Questions at the surface of a fish CARD domain

How does a small antibody domain hold a surface that is greasy in one place and charged in the next? The target is a CARD domain-containing protein from Serrasalmidae, the piranha and pacu family, and the site lies mostly on its helices. Oily and aromatic side chains sit there beside lysines, arginines and asparagines. A binder has to cover the oily parts, meet the positive charges and satisfy the polar groups, all without being pushed off by its own bulk. The binder is a nanobody, a single antibody domain with three variable loops, CDR1 to CDR3. Structures and outcomes alike are computed here, not measured, so real binding may differ.

Target sequence: MVSYLISCCLQSKVFAPKNFVDSIRDQLIQRVSLVMPLADVLKSKEMLQKEAYAIIKAEKTPQDKMRALYDALDTEGRAAKAAFYEALKDQNPHLVKELVNGKIMRNWGQDSACYRKQMLK
Starting nanobody sequence: QVQLVESGGGLVQPGGSLRLSCAASGFTFSEYVMSWVRQAPGEGFEWVSSIDDYGTIKDGDSAKGRFTTSRDDAKNTLYLQMSNLQPEDTGVYYCATPDEVTSDYIEFSWGQGTQVTVSS

Co-folded model of the target and the binder:
């Protein structure tokens, strides 16, 4: 068994889950009611192809729209995910704050918080 | 403009107690998780505890049973009450809060820290 303690950068960074946007996917699927305004921002920034936009628009529920949006984000990559996150913060600021706080509470005690260098095995 | 200032550190004997404070400004303190981290000489940083905006506390292994984290949102102040201090608790103690969140990372602001020294 190995106890994990990881050094963190004092200056500006603490380990958070890589791809924070990916780590909150399931909560966004359940909690975002207006997905098309997010997709509209991505389309206007040319971060979402016309075909992907049409697929998202055609889905019947917000949950399926968000699933389709994430499929497109996975294809487009990091820049699209960054633009998506900025749109999400702008349009859903309270939800984003709640998700950030929740991620910190779960991750400091488990797998992404600052911790000491491994000394045990 | 996040500003965090730790205080209350000092020299204590083994078994002693200290109460650390962190004065916060430049953000809406009551809305964010606050955390305590520490760095022992020659080691990396260790998470000590966190307290969320509802007052829920999560303790790291080093804090469990000995340290109590609290917050006073009216005073924008985070506290760490440490008891039964041992030499291995020696280090610089920092408070931290989220400062920038990106699609990839949550980045924290830290104070300058306050030194705690436990020795006979």
């Amino acid at each position: 068994m190995v106890s994990y303690l990881i050094s963190c950068c004092l200056q500006s960074k603490v380990f958070a889950p890589k791809n924070f946007v990916d780590s909150i996917r399931d909560q966004l699927i359940q909690r975002v009611s207006l997905v098309m305004p997010l997709a509209d921002v991505l389309k206007s920034k040319e971060m979402l192809q016309k075909e992907a936009y049409a697929i998202i628009k055609a889905e019947k529920t917000p949950q399926d729209k968000m699933r389709a949006l994430y499929d497109a984000l996975d294809t487009e990559g990091r820049a699209a995910k960054a633009a998506f996150y900025e749109a999400l913060k702008d349009q859903n600021p309270h939800l984003v704050k709640e998700l950030v706080n929740g991620k910190i509470m779960r991750n400091w005690g488990q797998d992404s918080a600052c911790y000491r260098k491994q000394m045990l095995k | 403009q996040v500003q965090l200032v730790e205080s209350g550190g000092g020299l204590v004997q083994p078994g002693g107690s200290l109460r650390l404070s962190c004065a916060a400004s430049g953000f809406t303190f009551s809305e964010y998780v606050m955390s305590w981290v520490r760095q022992a000489p020659g080691e990396g940083f260790e998470w000590v505890s966190s307290i969320d905006d509802y007052g829920t506390i999560k303790d790291g292994d080093s804090a469990k049973g000995r340290f109590t984290t609290s917050r006073d949102d009216a005073k924008n102040t985070l506290y760490l009450q440490m008891s039964n201090l041992q030499p291995e608790d020696t280090g610089v103690y920092y408070c931290a809060t989220p400062d920038e969140v990106t699609s990839d990372y949550i980045e924290f602001s830290w104070g300058q820290g306050t030194q705690v020294t436990v020795s006979s």

Residues are numbered sequentially along each chain. In the starting model, the nanobody's CDR1 lies near the target's Lys97 and Asn101, its CDR2 near Met105, and its CDR3 runs from Phe20 and Val21 to Trp108. Each round below mutates the best design so far.

What happens when Ser103, in the nanobody's CDR3, undergoes the mutation Ser103 to Tyr?

Prediction: binding is about as likely as before, so the starting design stays the best design so far. Ser103 pairs backbone to backbone with the target's Phe20 and Val21 and touches Val21 and Tyr85. Tyr103 keeps all this and also reaches Arg78, Lys81 and Ala82. Meanwhile the binder's Asp104 gives up its salt bridge with Arg78 for a hydrogen bond to the backbone of Asn19. That lost charge pairing may offset the wider contact.

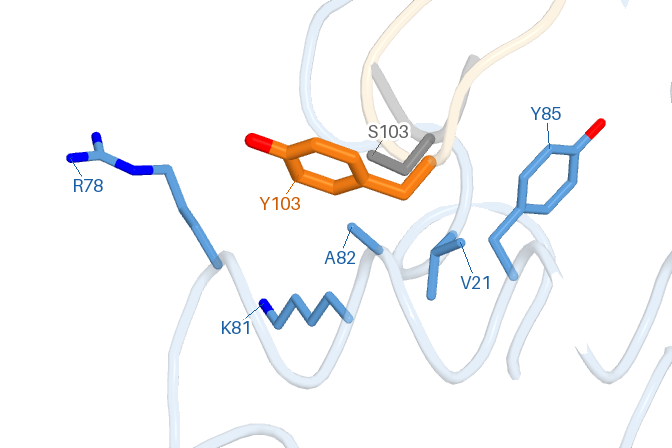
Close-up of Ser103 to Tyr, old side chain gray and new one orange, with the target's Val21, Arg78, Lys81, Ala82 and Tyr85 in blue. Here and below, any dashes link polar atoms that lie close in one sampled model; the text goes by what most predictions agree on, which may be fewer bonds.

What does Tyr32 to Trp do in CDR1, where the residue faces the target's Lys97?

Prediction: the mutant is more likely to bind, by the model, and becomes the best design so far. Tyr32 rests against Lys97 alone, while Trp32 covers both Lys97 and Val100. A larger aromatic surface plausibly suits this spot, where an oily side chain lies next to a lysine. The gain comes even though the binder's Val37 and Phe108 lose their contacts with Trp108.

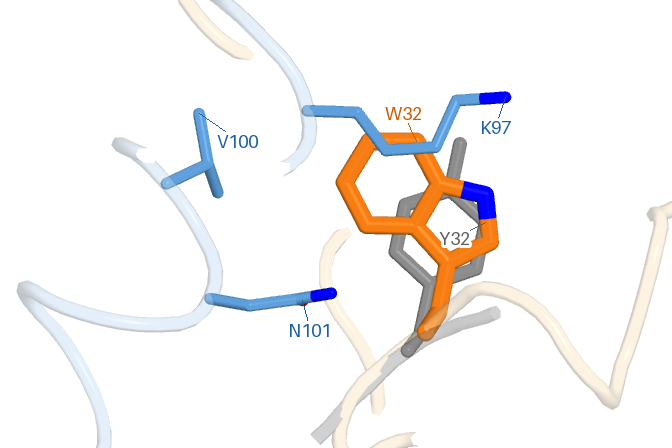
Close-up of Tyr32 to Trp, with the target's Lys97, Val100 and Asn101.

What if two CDR1 neighbors change together, Glu31 to Asp and Trp32 to Asn?

Prediction: affinity is lower, and the pair is not carried forward. Glu31 touches the target's Lys97 and uses its backbone to hydrogen-bond Asn101; Asp31 keeps only the backbone bond. Asn32 gains a hydrogen bond to Lys97 but gives up the contact with Val100 that Trp32 makes. Lost side-chain contact is a likely cause, though the round cannot divide the blame between the two mutations.

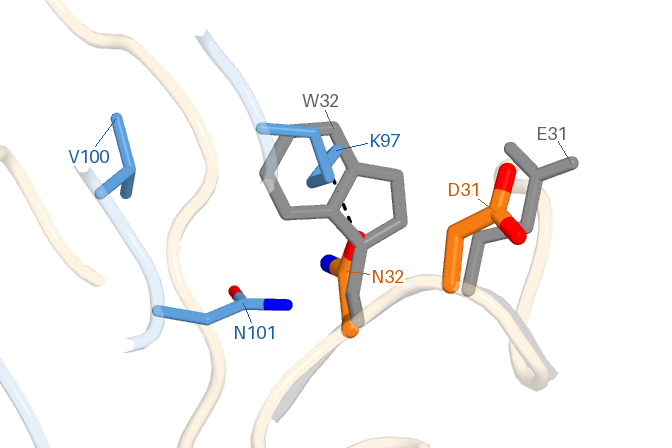
Close-up of Glu31 to Asp and Trp32 to Asn, with the target's Lys97, Val100 and Asn101.

Does length matter at position 52 of CDR2, tested by Asp52 to Glu?

Prediction: this version is less likely to bind, by the model, and the best design so far is unchanged. Both the old Asp52 and the new Glu52 lie against the target's Met105, and both are negatively charged. The nanobody's placement moves, and its Ser35 and Val37 even gain contact with Trp108. The contacts do not explain the drop; the longer side chain may simply fit less well.

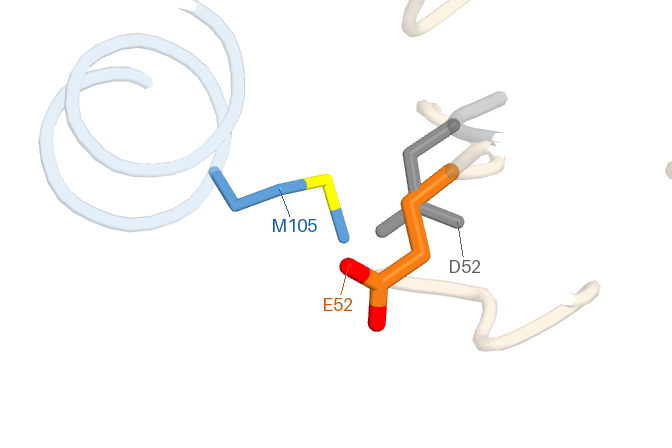
Close-up of Asp52 to Glu, with the target's Met105.

What follows from Thr56 to Glu in CDR2 combined with Ser103 to Lys in CDR3?

Prediction: affinity falls, and both mutations are dropped. Residue 56 has only a marginal contact with the target's Met105, before and after. Lys103 keeps the backbone pairing with Phe20 and Val21 and reaches Arg78, Lys81 and Ala82, but loses Tyr85. It also brings a positive charge close to Arg78, and that repulsion is a plausible reason, although the two mutations are not tested apart.

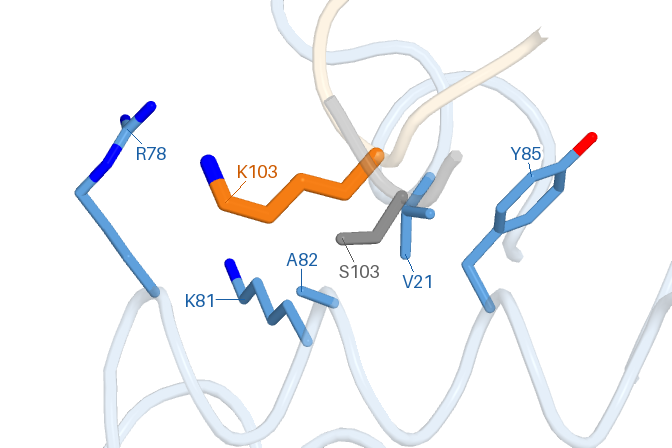
Close-up of Ser103 to Lys, with the target's Val21, Arg78, Lys81, Ala82 and Tyr85.

How does an uncharged polar side chain fare at the same CDR3 position, with Ser103 to Asn?

Prediction: the mutant is more likely to bind, by the model, and is now the best design so far. Where Ser103 relies on its backbone and light contact with Val21 and Tyr85, the Asn103 side chain hydrogen-bonds the target's Asn19 and the backbone of Phe20 and Val21. It also touches Asn19 and Ala82. These added polar bonds probably help, though the placement moves and some contacts of Pro98 and Val101 are lost.

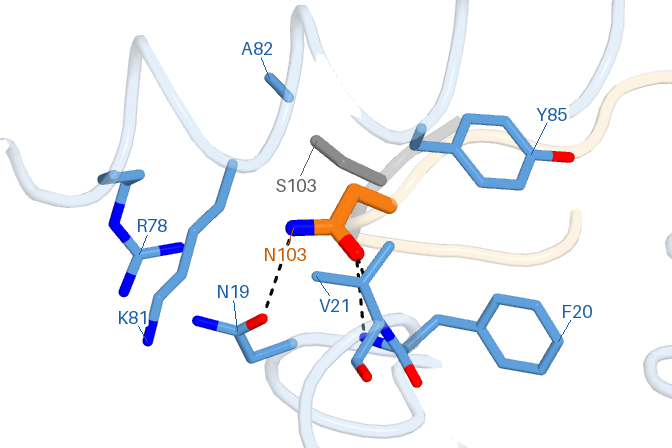
Close-up of Ser103 to Asn, with the target's Asn19, Phe20, Val21, Arg78, Lys81, Ala82 and Tyr85.

Can an acid of nearly the same size stand in there, through Asn103 to Asp?

Prediction: affinity drops, so Asn103 stays. Asp103 keeps the hydrogen bonds to the target's Asn19, Phe20 and Val21, but no longer touches Ala82 or Tyr85, and the nanobody's placement moves. The lost contacts may account for the result. Charge alone would not forecast it, since the target has Arg78 and Lys81 nearby.

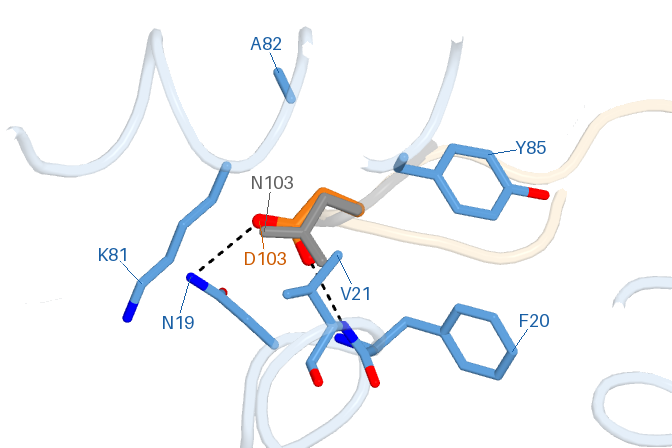
Close-up of Asn103 to Asp, with the target's Asn19, Phe20, Val21, Lys81, Ala82 and Tyr85.

What does Ile57 to Thr change near the end of CDR2?

Prediction: nothing much; binding is about equally likely, and Ile57 is retained. Both side chains sit at the fringe of the interface, with only a faint contact to the target's Met105. Swapping an oily side chain for a more polar one there presumably matters little because so little of it meets the target.

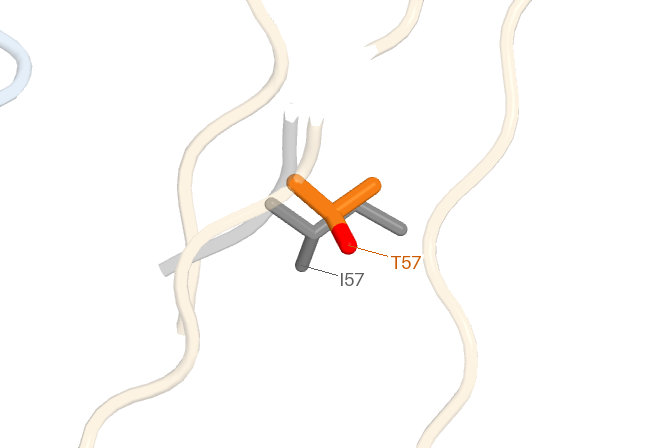
Close-up of Ile57 to Thr, with no target residue near enough to be drawn.

How much room is there at position 33 of CDR1, probed by Val33 to Tyr?

Prediction: the mutant is far less likely to bind, by the model, and is set aside. Val33 touches the target's Asn101, Ile104 and Met105, and its backbone hydrogen-bonds Asn101. Tyr33 keeps the backbone bond but loses the packing against Asn101. The nanobody's placement moves, and Asn103 loses its hydrogen bond to Asn19. The large ring is probably too bulky for this spot.

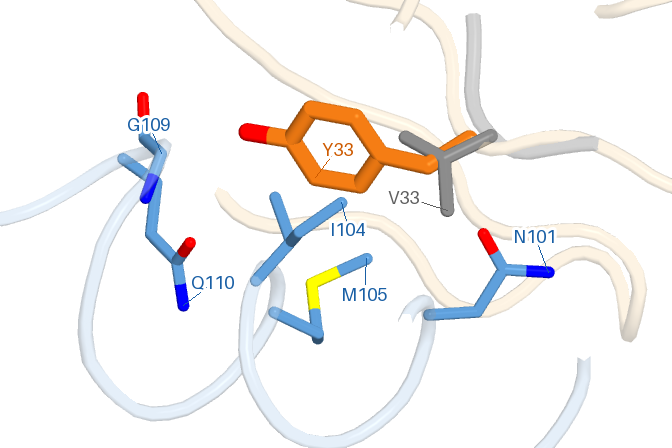
Close-up of Val33 to Tyr, with the target's Asn101, Ile104, Met105, Gly109 and Gln110.

What if CDR2 trades charge for bulk and oil, with Asp52 to Tyr and Lys58 to Leu?

Prediction: affinity is much lower, and neither mutation is kept. Tyr52 touches the target's Gly102 as well as Met105, and Leu58 still meets Met105 as Lys58 does. Elsewhere, the placement moves and Asn103 again loses its bond to Asn19. Local contact is thus not what goes missing; the added bulk at position 52 may disturb the fit, but the pair cannot be untangled.

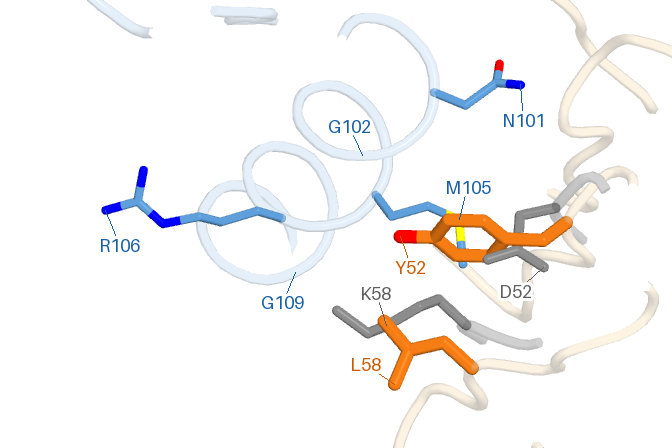
Close-up of Asp52 to Tyr and Lys58 to Leu, with the target's Asn101, Gly102, Met105, Arg106 and Gly109.

And if position 33 becomes smaller instead, by Val33 to Ala?

Prediction: the model sees no real difference, and Val33 remains in the best design so far. Ala33 keeps the backbone hydrogen bond to the target's Asn101 and the contacts with Asn101 and Ile104, losing only Met105. The binder's Ser50 picks up Met105 instead, which may be why the smaller side chain is tolerated.

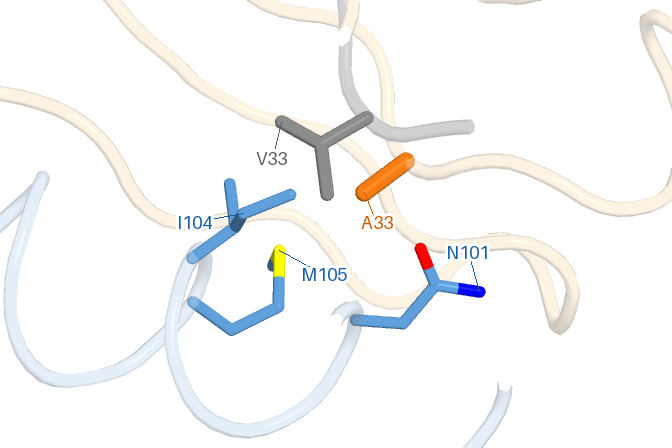
Close-up of Val33 to Ala, with the target's Asn101, Ile104 and Met105.

Is the full size of Ile106 in CDR3 needed, or will Ile106 to Val do?

Prediction: the two are about equally likely to bind, and Ile106 stays in place. Ile106 lies against the target's Phe15 and Ile104, whereas the shorter Val106 keeps only a slight contact with Phe15. The loss of contact has no visible cost, and the contacts do not say why.

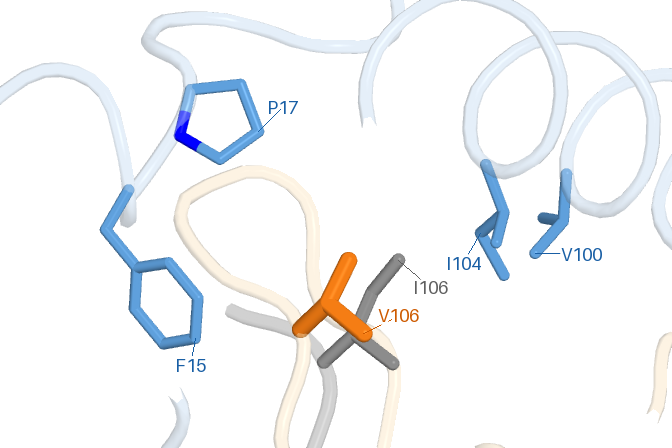
Close-up of Ile106 to Val, with the target's Phe15, Pro17, Val100 and Ile104.

What happens around the target's Trp108 when Ser35 to Ile, in CDR1, joins Phe108 to Tyr, in CDR3?

Prediction: affinity is higher, and the double mutant becomes the best design so far. Both Ser35 and Ile35 touch the target's Trp108, but Ile35 offers it a larger oily surface. Tyr108 keeps an aromatic ring against Trp108 and adds a hydrogen bond to it, while giving up Phe108's contact with Ile104. Either change could help; this round does not separate them.

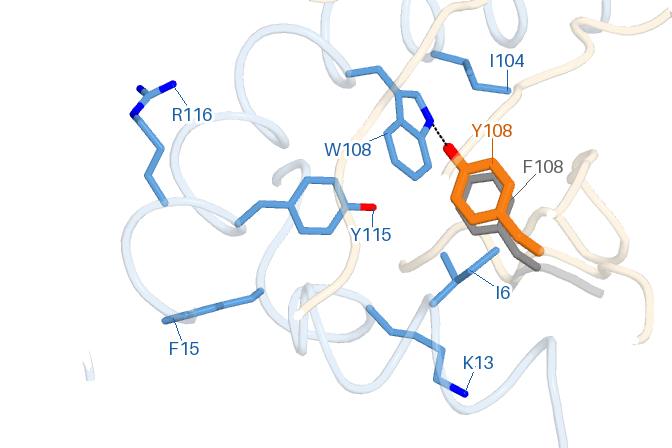
Close-up of Phe108 to Tyr, with the target's Ile6, Lys13, Phe15, Ile104, Trp108, Tyr115 and Arg116.

Would a purely oily side chain serve as well, by Tyr108 to Leu?

Prediction: it is less likely to bind, by the model, so Tyr108 is kept. Leu108 still touches the target's Trp108 but cannot form the hydrogen bond, and the binder's Val37 also loses its contact with Trp108. Losing both the ring and its polar group is a reasonable explanation.

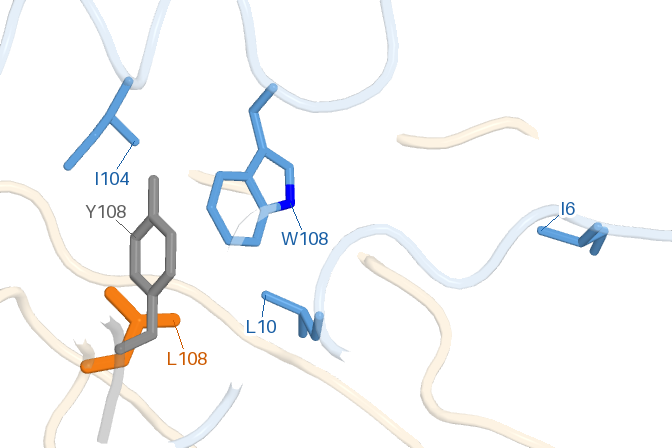
Close-up of Tyr108 to Leu, with the target's Ile6, Leu10, Ile104 and Trp108.

How particular is position 35, when Ile35 to Val trims it slightly?

Prediction: affinity is essentially unchanged, and Ile35 is retained. Val35 keeps the contact with the target's Trp108, and the binder's own Trp110 now touches that residue too. Both side chains are oily and similar in size, which fits the even result.

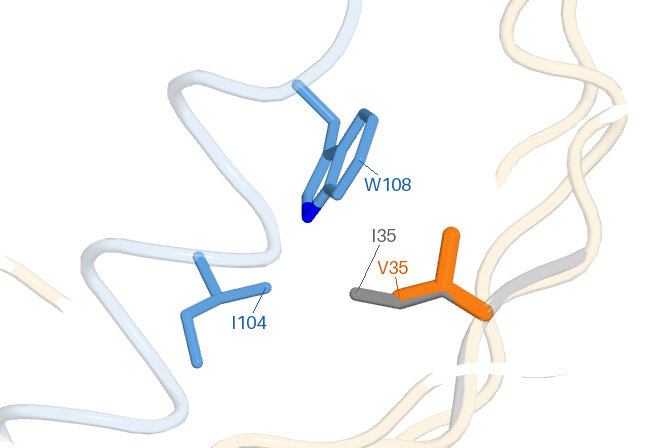
Close-up of Ile35 to Val, the old binder laid onto the new pose, with the target's Ile104 and Trp108.

What is left at position 103 when Asn103 to Ala removes the polar group?

Prediction: the mutant is far less likely to bind, by the model, and Asn103 stays. Ala103 keeps the backbone pairing with the target's Phe20 and Val21 and touches Val21 and Tyr85, but every side-chain hydrogen bond is gone, along with contact to Asn19 and Ala82. The missing polar bonds are the likeliest reason, though the placement moves as well.

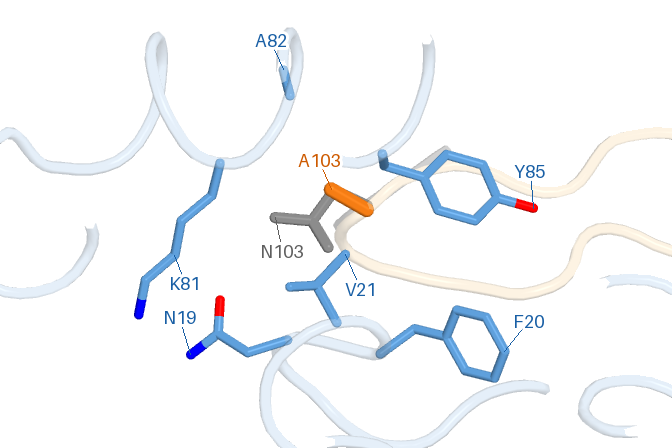
Close-up of Asn103 to Ala, with the target's Asn19, Phe20, Val21, Lys81, Ala82 and Tyr85.

Which design stands at the end? It is the one carrying Tyr32 to Trp, Ser35 to Ile, Ser103 to Asn and Phe108 to Tyr. Its predicted affinity is far higher than that of the starting design, and its modelled interface is confident.

Final nanobody sequence: QVQLVESGGGLVQPGGSLRLSCAASGFTFSEWVMIWVRQAPGEGFEWVSSIDDYGTIKDGDSAKGRFTTSRDDAKNTLYLQMSNLQPEDTGVYYCATPDEVTNDYIEYSWGQGTQVTVSS

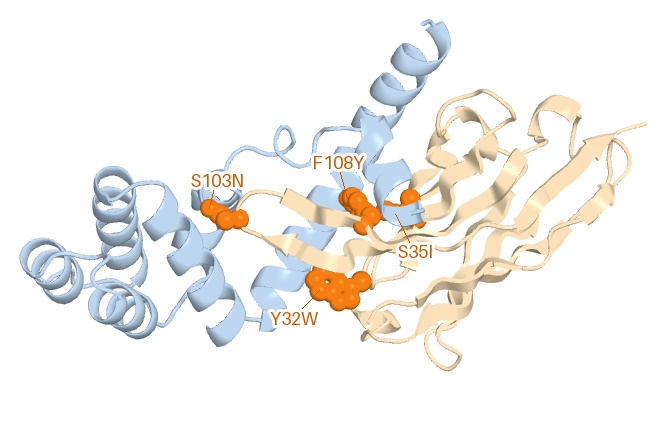
The whole final complex, target pale blue and binder pale orange, with the side chains that differ from the start as orange spheres.

What, then, does this target want from a binder? The predictions favor asparagine at position 103, where its side chain can bond to Asn19 and the backbone of Phe20 and Val21; alanine and aspartate both do worse there, and lysine does worse in a pair. At position 32 they favor a broad aromatic, tryptophan over tyrosine, across Lys97 and Val100. Position 108 suits tyrosine, which gives Trp108 both a ring and a hydrogen bond, better than leucine. Position 35 accepts isoleucine or valine against Trp108, though the benefit of replacing serine is not isolated. Position 33 should stay small, valine or alanine, and avoid tyrosine. At position 52, beside Met105, aspartate is preferred to glutamate, and tyrosine fares badly when paired with a change at 58. Glu31, facing Lys97, is best left alone, although its shortening is tested only alongside another mutation. Positions 57 and 106 tolerate the modest changes tried. Above all, avoid bulk where the fit is close, and do not count on extra contacts alone to raise predicted affinity.